# Reading the interface of a minibinder against a Bacillota restriction endonuclease

The starting design is an 89-residue minibinder that rests its second and third strands and first helix against a restriction endonuclease from Bacillota. Nothing here has been assayed: all structures and effects on binding are computed predictions.

Target sequence: MSNAWLVRPEPHNINRITEFRDNNIIAIGWPNLDDLSHCSRETIKAKLKEPPYEYKSLKLGNAYATIDIFVNKMHVGDLVLVPNGSDIYFGRITSDYFYDRKFSSGQMGYPHQRNIDWLSNVSRTDLSMPLRKSLKVHRTVANLDKHFIEIDTLAKGEIYDEIIDQKSRTDNVENIVSVGYPLRHNFNVKFTIPKDTTKEEVERFSKFISTLYFNN

Starting design: MEERVLVVFIQKEDGEINATFVLFKKDGSIEVDAMTFVSEEEFEDFLKDLSKDYPVLPIEDENGEILKKLLKGLKNKKGVEFFNVKLED

In silico complex, binder last:
Amino acid sequence: MSNAWLVRPEPHNINRITEFRDNNIIAIGWPNLDDLSHCSRETIKAKLKEPPYEYKSLKLGNAYATIDIFVNKMHVGDLVLVPNGSDIYFGRITSDYFYDRKFSSGQMGYPHQRNIDWLSNVSRTDLSMPLRKSLKVHRTVANLDKHFIEIDTLAKGEIYDEIIDQKSRTDNVENIVSVGYPLRHNFNVKFTIPKDTTKEEVERFSKFISTLYFNN
Amino acid sequence: MEERVLVVFIQKEDGEINATFVLFKKDGSIEVDAMTFVSEEEFEDFLKDLSKDYPVLPIEDENGEILKKLLKGLKNKKGVEFFNVKLED
Repeated sequence: MSNAWLVRPEPHNINRITEFRDNNIIAIGWPNLDDLSHCSRETIKAKLKEPPYEYKSLKLGNAYATIDIFVNKMHVGDLVLVPNGSDIYFGRITSDYFYDRKFSSGQMGYPHQRNIDWLSNVSRTDLSMPLRKSLKVHRTVANLDKHFIEIDTLAKGEIYDEIIDQKSRTDNVENIVSVGYPLRHNFNVKFTIPKDTTKEEVERFSKFISTLYFNN
Repeated sequence: MEERVLVVFIQKEDGEINATFVLFKKDGSIEVDAMTFVSEEEFEDFLKDLSKDYPVLPIEDENGEILKKLLKGLKNKKGVEFFNVKLED
């Protein structure tokens, strides 16, 4: 249900980690776009093609995809990882997207915001190697759902153990029973059922199997 | 503008889709960009959008060898612009 996101603290190419932390926000750039509330991805794309941006080619595609995530795909309750050098800050989104014109000047550059509740922070070296690799992507906003368990654990101030996490995932996948029944010489009926199959379910299944009688 | 071709190199790793976009323009210039997607649905949606503007040639390059050779040939060439791409020696 909840997602995890990377958000870099440099909207409009200015490091705003202090403002993010002090004002309990995350933000993106593109200050010359007005309020994007209720704008579809296609509307955002169209706005970026007009002055002053006049984006074309792959720059356009990257830009509106990034903005569309921040405006339309992030939700209240989602986790956010904000990297600033060796420091990694975790937070939880607490508001819908909003536009604050106070921050729209070129000196500010971050009028597109969401409120955040800051949680724990760790050193970059405290992250698993896979998570550190994913942070190398050159996107202002990126999805980190494949690392959700690690991010959620670290955000709570707990220690993340990759080995225990992998064991938990493996155990959940094998919550089934394989059954083999020798129907006749050289033919086995094979099927799988959940380990928590109830007596009522077994009885109904048995009655269904009884209906498979073929009279020759 | 409509005489451009977009080649997309696709690598899947641990549920991620790593895509490198190489746009060959009619004037001989080249743009290269890279993005990572969390799901195939997200990637297909993005690619569908781009295909409205360009002919798209997707290439499944699971080990990255085709892309690696292409980037090596492009890193010192004039008229090539790189976005979000880490170049190796």

On the binder's strands, Phe21 and Asp33 lie against target Leu58, while Thr36 meets target Val137. On its helix, Phe46 covers target Gly61 and Ala65, and Asp49, Lys52 and Asp53 form salt bridges with target Arg41, Glu42 and Lys45, respectively.

## The first helix and the strands beside it

Step 1 is Asp49Lys, replacing a helix residue that pairs with target Arg41 and both touches and hydrogen-bonds to target Tyr64. Against the starting design, it is predicted to make a poorer binder. The variant has no reliable modelled pose, but a plausible cause is repulsion between the lysine and target Arg41.

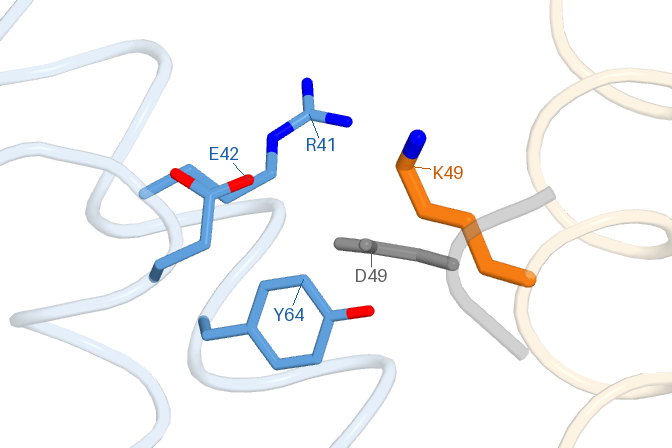
Asp49Lys near target Arg41, Glu42 and Tyr64, with the old side chain gray, the new one orange and target residues blue. The close-ups each come from a single predicted structure, whose polar contacts are dashed; the text goes by what most predictions agree on, which may be fewer bonds.

Step 2, Leu6Trp+Asp49Trp, replaces the same aspartate along with a first-strand leucine that grazes target Leu58. The computed verdict is that the pair destabilizes binding. The binder's placement is again uncertain, so contacts cannot show which tryptophan is responsible.

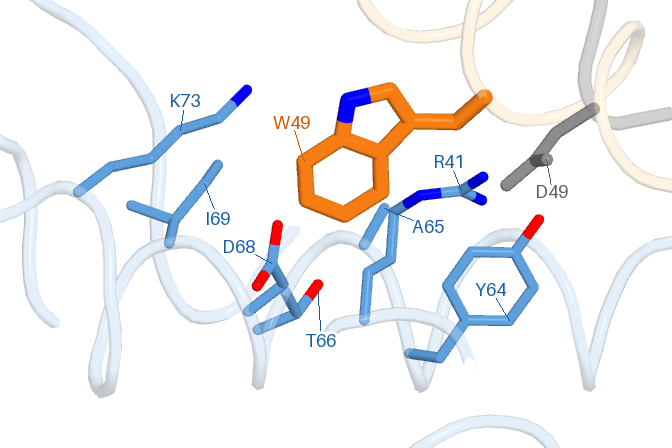
Asp49Trp with surrounding target residues, including Arg41, Tyr64 and Asp68.

Step 3 is Phe21Ala+Glu42Trp. Binder Phe21 rests on target Leu58, and binder Glu42, in the helix, just reaches target Ile69. Predicted binding drops, and no dependable pose emerges. Lost hydrophobic cover or added bulk could each be the cause. The starting design remains the current lead.

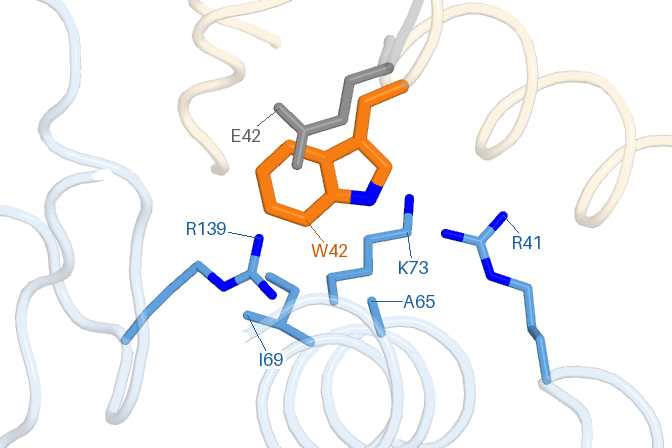
Binder substitution Glu42Trp near target Arg41, Ala65, Ile69, Lys73 and Arg139.

## The loop after the third strand

Step 4, Ser39Met, changes a loop serine that has no consistent contact with the target. In this variant, the modelled hold on the target is far stronger. The methionine lies against target Asn143, Asp145 and Lys146, and the binder shifts position. Binder Glu13 gains a salt bridge to target Lys133, and binder Asp14 a backbone hydrogen bond with target Lys146. The long, flexible side chain probably anchors the loop on a surface that serine cannot reach. This variant becomes the current lead.

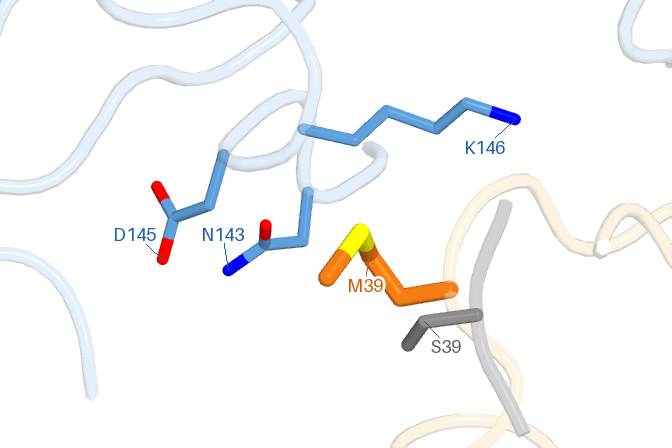
Ser39Met beside target Asn143, Asp145 and Lys146, with the old binder laid onto the new pose.

## The helix and sheet around target Leu58

Step 5 is Leu50Lys, at a helix position that only brushes target Gly61 and Tyr64. The predicted complex is likely no different in strength from that of the current lead. Lysine makes the same glancing contacts, suggesting that this position contributes little, and it is not kept.

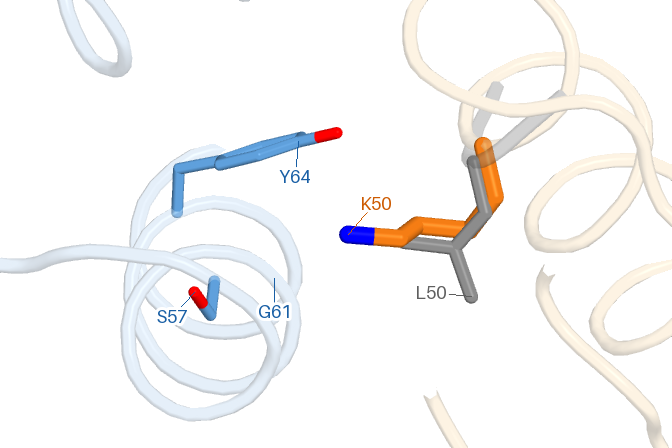
Leu50Lys near target Ser57, Gly61 and Tyr64.

Step 6, Lys52Arg, changes the helix residue paired with target Glu42. In the prediction, it appears neutral. Arginine preserves the salt bridge, so either positive side chain seems to serve. Elsewhere, binder Glu16 meets target Lys146 while binder Thr36 leaves target Val137. The current lead keeps its lysine.

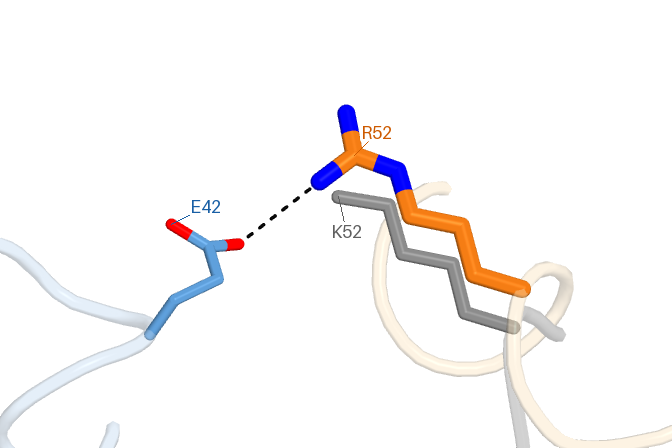
Lys52Arg opposite target Glu42.

Step 7 is Phe21Ile, replacing the second-strand ring that sits on target Leu58. Against the current lead, it is predicted to leave a poorer binder. Isoleucine still touches that leucine, but binder Leu23, Met35 and Asp45 lose their respective contacts with target Leu58, Arg139 and Arg41. The shorter, branched side chain may seat the sheet differently, and the phenylalanine stays.

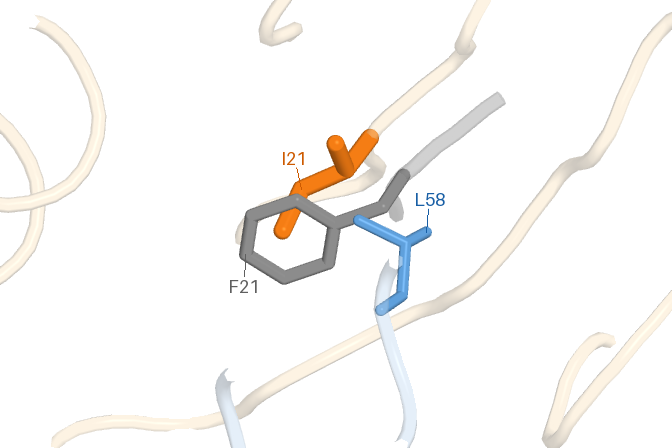
Phe21Ile beside target Leu58.

Step 8, Phe46Tyr, adds a hydroxyl to the helix ring covering target Gly61 and Ala65. The substitution is computed to stabilize binding. Tyrosine retains both contacts and adds a hydrogen bond to the backbone of target Asn62, while binder Glu16 comes against target Lys146. The small target side chains probably let the ring approach closely enough for its hydroxyl to reach the main chain. The current lead now carries Ser39Met+Phe46Tyr.

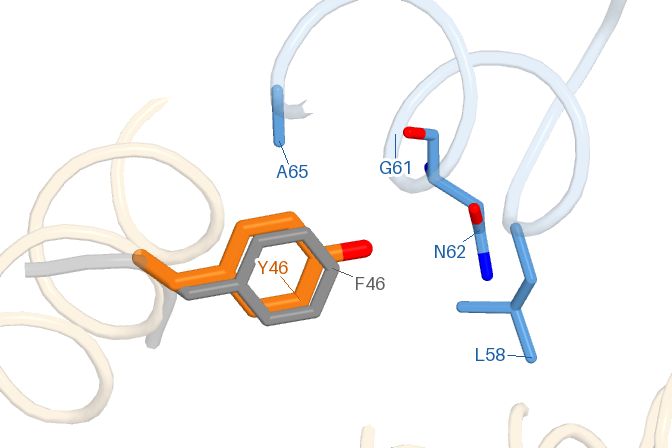
Phe46Tyr with target Leu58, Gly61, Asn62 and Ala65.

Step 9, Phe21Asp, puts an acid in place of the ring on target Leu58. Predicted binding falls sharply, and the substitution is discarded. Aspartate still contacts the leucine, but binder Tyr46 loses its hydrogen bond, binder Asp45 its bridge to target Arg41, and binder Glu16 its contact with target Lys146. A carboxylate is costly to shield from water, which may explain why it fares so poorly against a nonpolar partner.

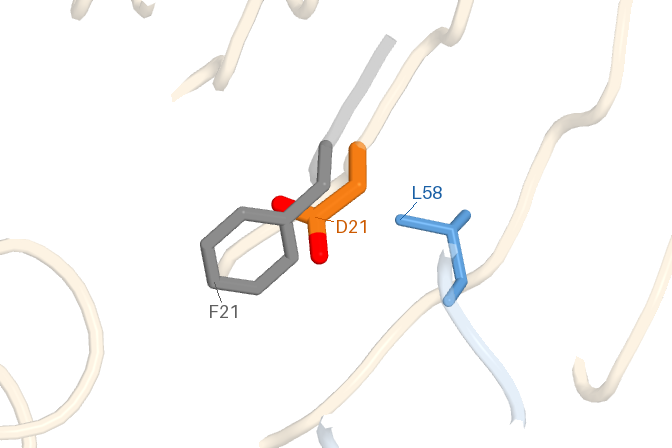
Phe21Asp beside target Leu58.

## The third strand and the loops facing target Lys146

Step 10 is Glu31Thr+Val38Asp. Binder Glu31, on the third strand, hydrogen-bonds to target Ser57 and the backbone of target Leu58, which it also leans on. Binder Val38, in the following loop, nestles among target Ser134, Leu144 and Lys146. The modelled hold is far weaker, with no trustworthy pose, and the pair is dropped. Broken hydrogen bonds, a buried charge or both could be responsible.

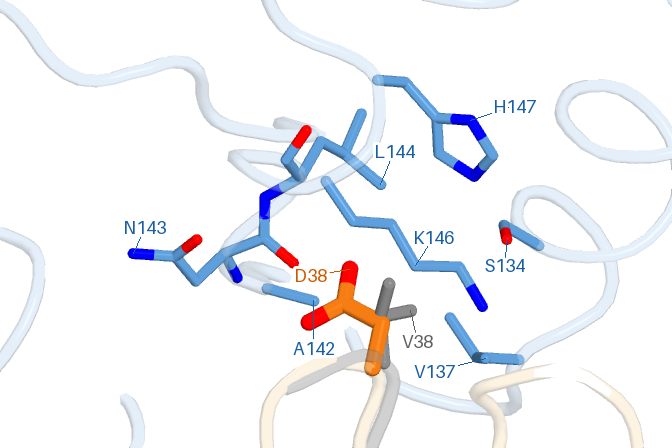
Val38Asp laid onto the earlier design's pose, near target residues including Ser134, Leu144 and Lys146.

Step 11 is Asp14Glu+Tyr46Phe. Binder Asp14, in a loop, has a salt bridge to target Lys133 and a backbone hydrogen bond with target Lys146, while binder Tyr46 bonds to the backbone of target Asn62. The predicted complex is likely looser than with the current lead. The new glutamate only skims target Pro130 and Lys133, phenylalanine lacks the tyrosine's hydrogen bond, and binder Glu16 lets go of target Ser134 and Lys146. Step 8 suggests that the missing hydroxyl matters, but the glutamate's share is unknown. Neither substitution is kept.

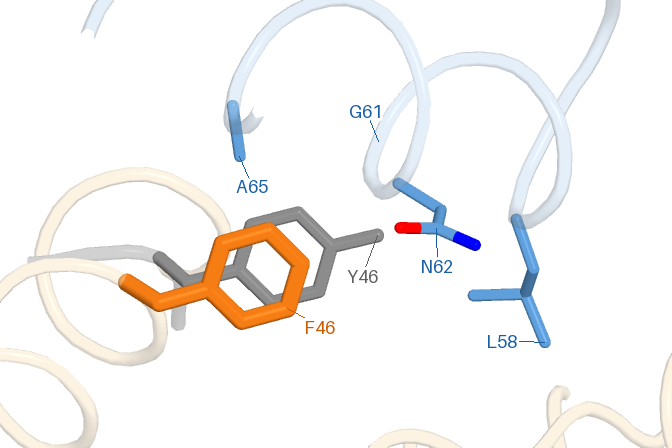
Tyr46Phe with target Leu58, Gly61, Asn62 and Ala65.

Step 12, Gly15Lys, adds a side chain at a loop position with no regular target partner. Its computed effect appears neutral. A backbone hydrogen bond with target Lys146 forms as binder Glu16 loses contact with that residue, so the changes may cancel. The glycine stays.

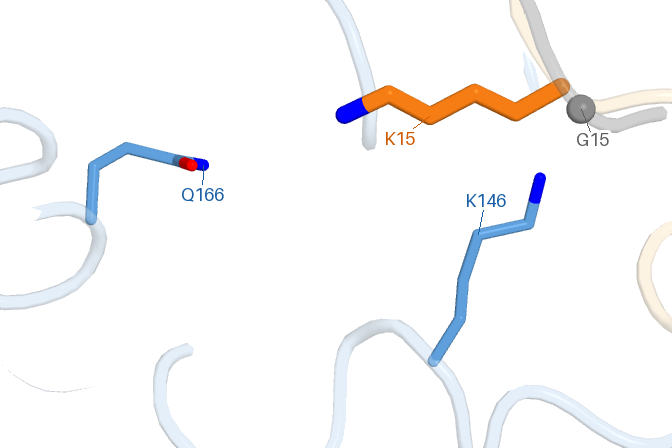
Gly15Lys near target Lys146 and Gln166.

Step 13, Met39Trp, replaces the loop methionine lying along target Asn143, Asp145 and Lys146. It is predicted to make a much poorer binder than the current lead. Tryptophan manages only slight contact with target Asp145, and binder Glu16, Glu31 and Phe37 lose interactions with target Ser134, Ser57 and Arg139, respectively. The rigid ring probably cannot follow the surface as methionine does, and methionine is retained.

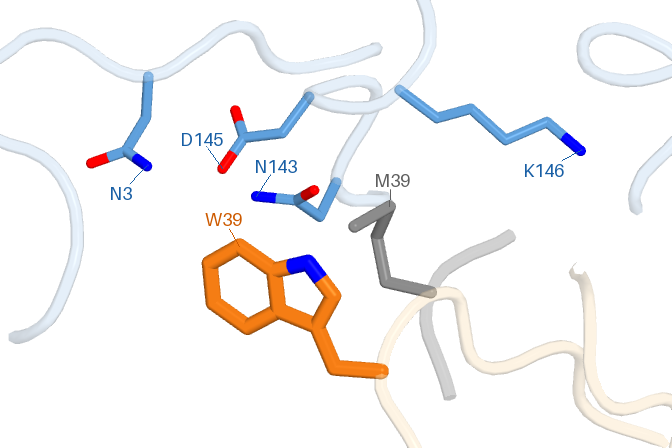
Met39Trp near target Asn3, Asn143, Asp145 and Lys146.

## Around target Arg139 and Arg41

Step 14 is Met35Glu+Asp45Pro. Binder Met35, on the third strand, lies against target Arg139, and binder Asp45, in the helix, bridges to target Arg41 and Lys73. The modelled verdict is neutral for binding. Glutamate adds a salt bridge to target Arg139, although binder Phe37 and Glu42 lose their interactions with that arginine. Proline makes no lasting target contact, while new hydrogen bonds elsewhere reach target Asn143 and Ser57. Gains and losses may balance, and the pair is not carried forward.

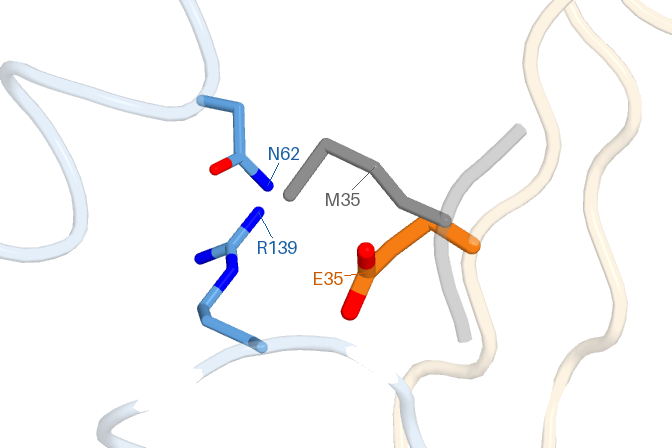
Met35Glu with target Asn62 and Arg139.

Step 15, Val38Trp, enlarges the loop residue seated among target Ser134, Leu144 and Lys146. Expected binding drops steeply, so valine stays. Tryptophan keeps those partners and also reaches target Val137 and Asn143, but binder Met39, Phe37 and Glu16 lose their packing against target Asn143, Arg139 and Ser134, respectively. The large ring seems to gain its own contacts by wedging its neighbors away.

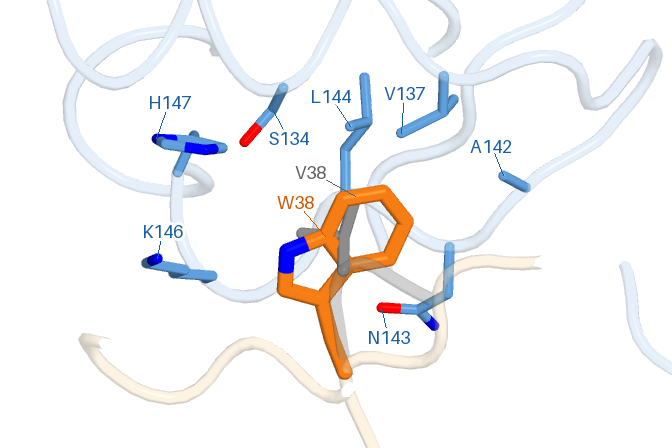
Val38Trp among target residues including Ser134, Val137, Asn143, Leu144 and Lys146.

Step 16 is Met35Gln+Asp49Trp. Binder Met35 rests on target Arg139. Binder Asp49 engages target Arg41 and Tyr64, but also sits near the like charge of target Glu42. The predicted hold on the target is stronger, and both substitutions join the current lead. Glutamine hydrogen-bonds to target Arg139, and tryptophan spreads over target Arg41, Glu42 and Tyr64. Binder Tyr46 gains packing against target Asn62, while binder Lys52 loses its salt bridge.

The new hydrogen bond, broader packing and relief of charge repulsion could all contribute, so neither substitution earns the credit alone. Asp49Trp also appears in the poorer pair of step 2, where both its companion and the parent design differ.

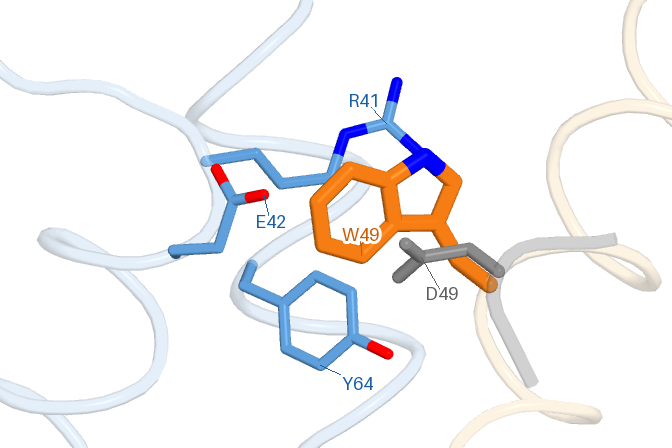
Asp49Trp against target Arg41, Glu42 and Tyr64.

## The whole interface

The best design overall carries Met35Gln+Ser39Met+Phe46Tyr+Asp49Trp. It is predicted to bind far better than the start, and its interface is modelled with confidence.

Final design: MEERVLVVFIQKEDGEINATFVLFKKDGSIEVDAQTFVMEEEFEDYLKWLSKDYPVLPIEDENGEILKKLLKGLKNKKGVEFFNVKLED

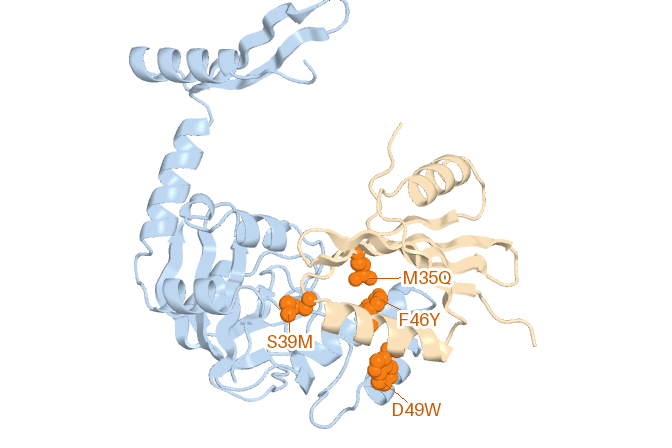
The whole final complex, with the target pale blue, the binder pale orange and side chains that differ from the start as orange spheres.

The predictions favor a binder that grips both the target helix running from Leu58 to Ala65 and the target stretch from Lys133 to Lys146. Against the helix, they favor aromatic rings on the binder: Phe21 over target Leu58, and Tyr46 with its hydroxyl on the backbone of target Asn62. Against the other patch, they favor a compact hydrophobic side chain at binder position 38 and a long, flexible one at 39, where methionine gives the largest predicted gain.

Binder acids surround these anchors, with Glu13, Asp14, Glu16, Glu42, Asp45 and Asp53 pairing with the target's lysines and arginines. Binder Gln35 and Trp49 are favored as a pair, while the substitutions tried at binder positions 15, 50 and 52 make little computed difference.

The predictions argue against a smaller or charged residue at binder position 21, tryptophan at 38 or 39, and lysine at 49. An acid at 38 is also suspect, though it appears only alongside another substitution.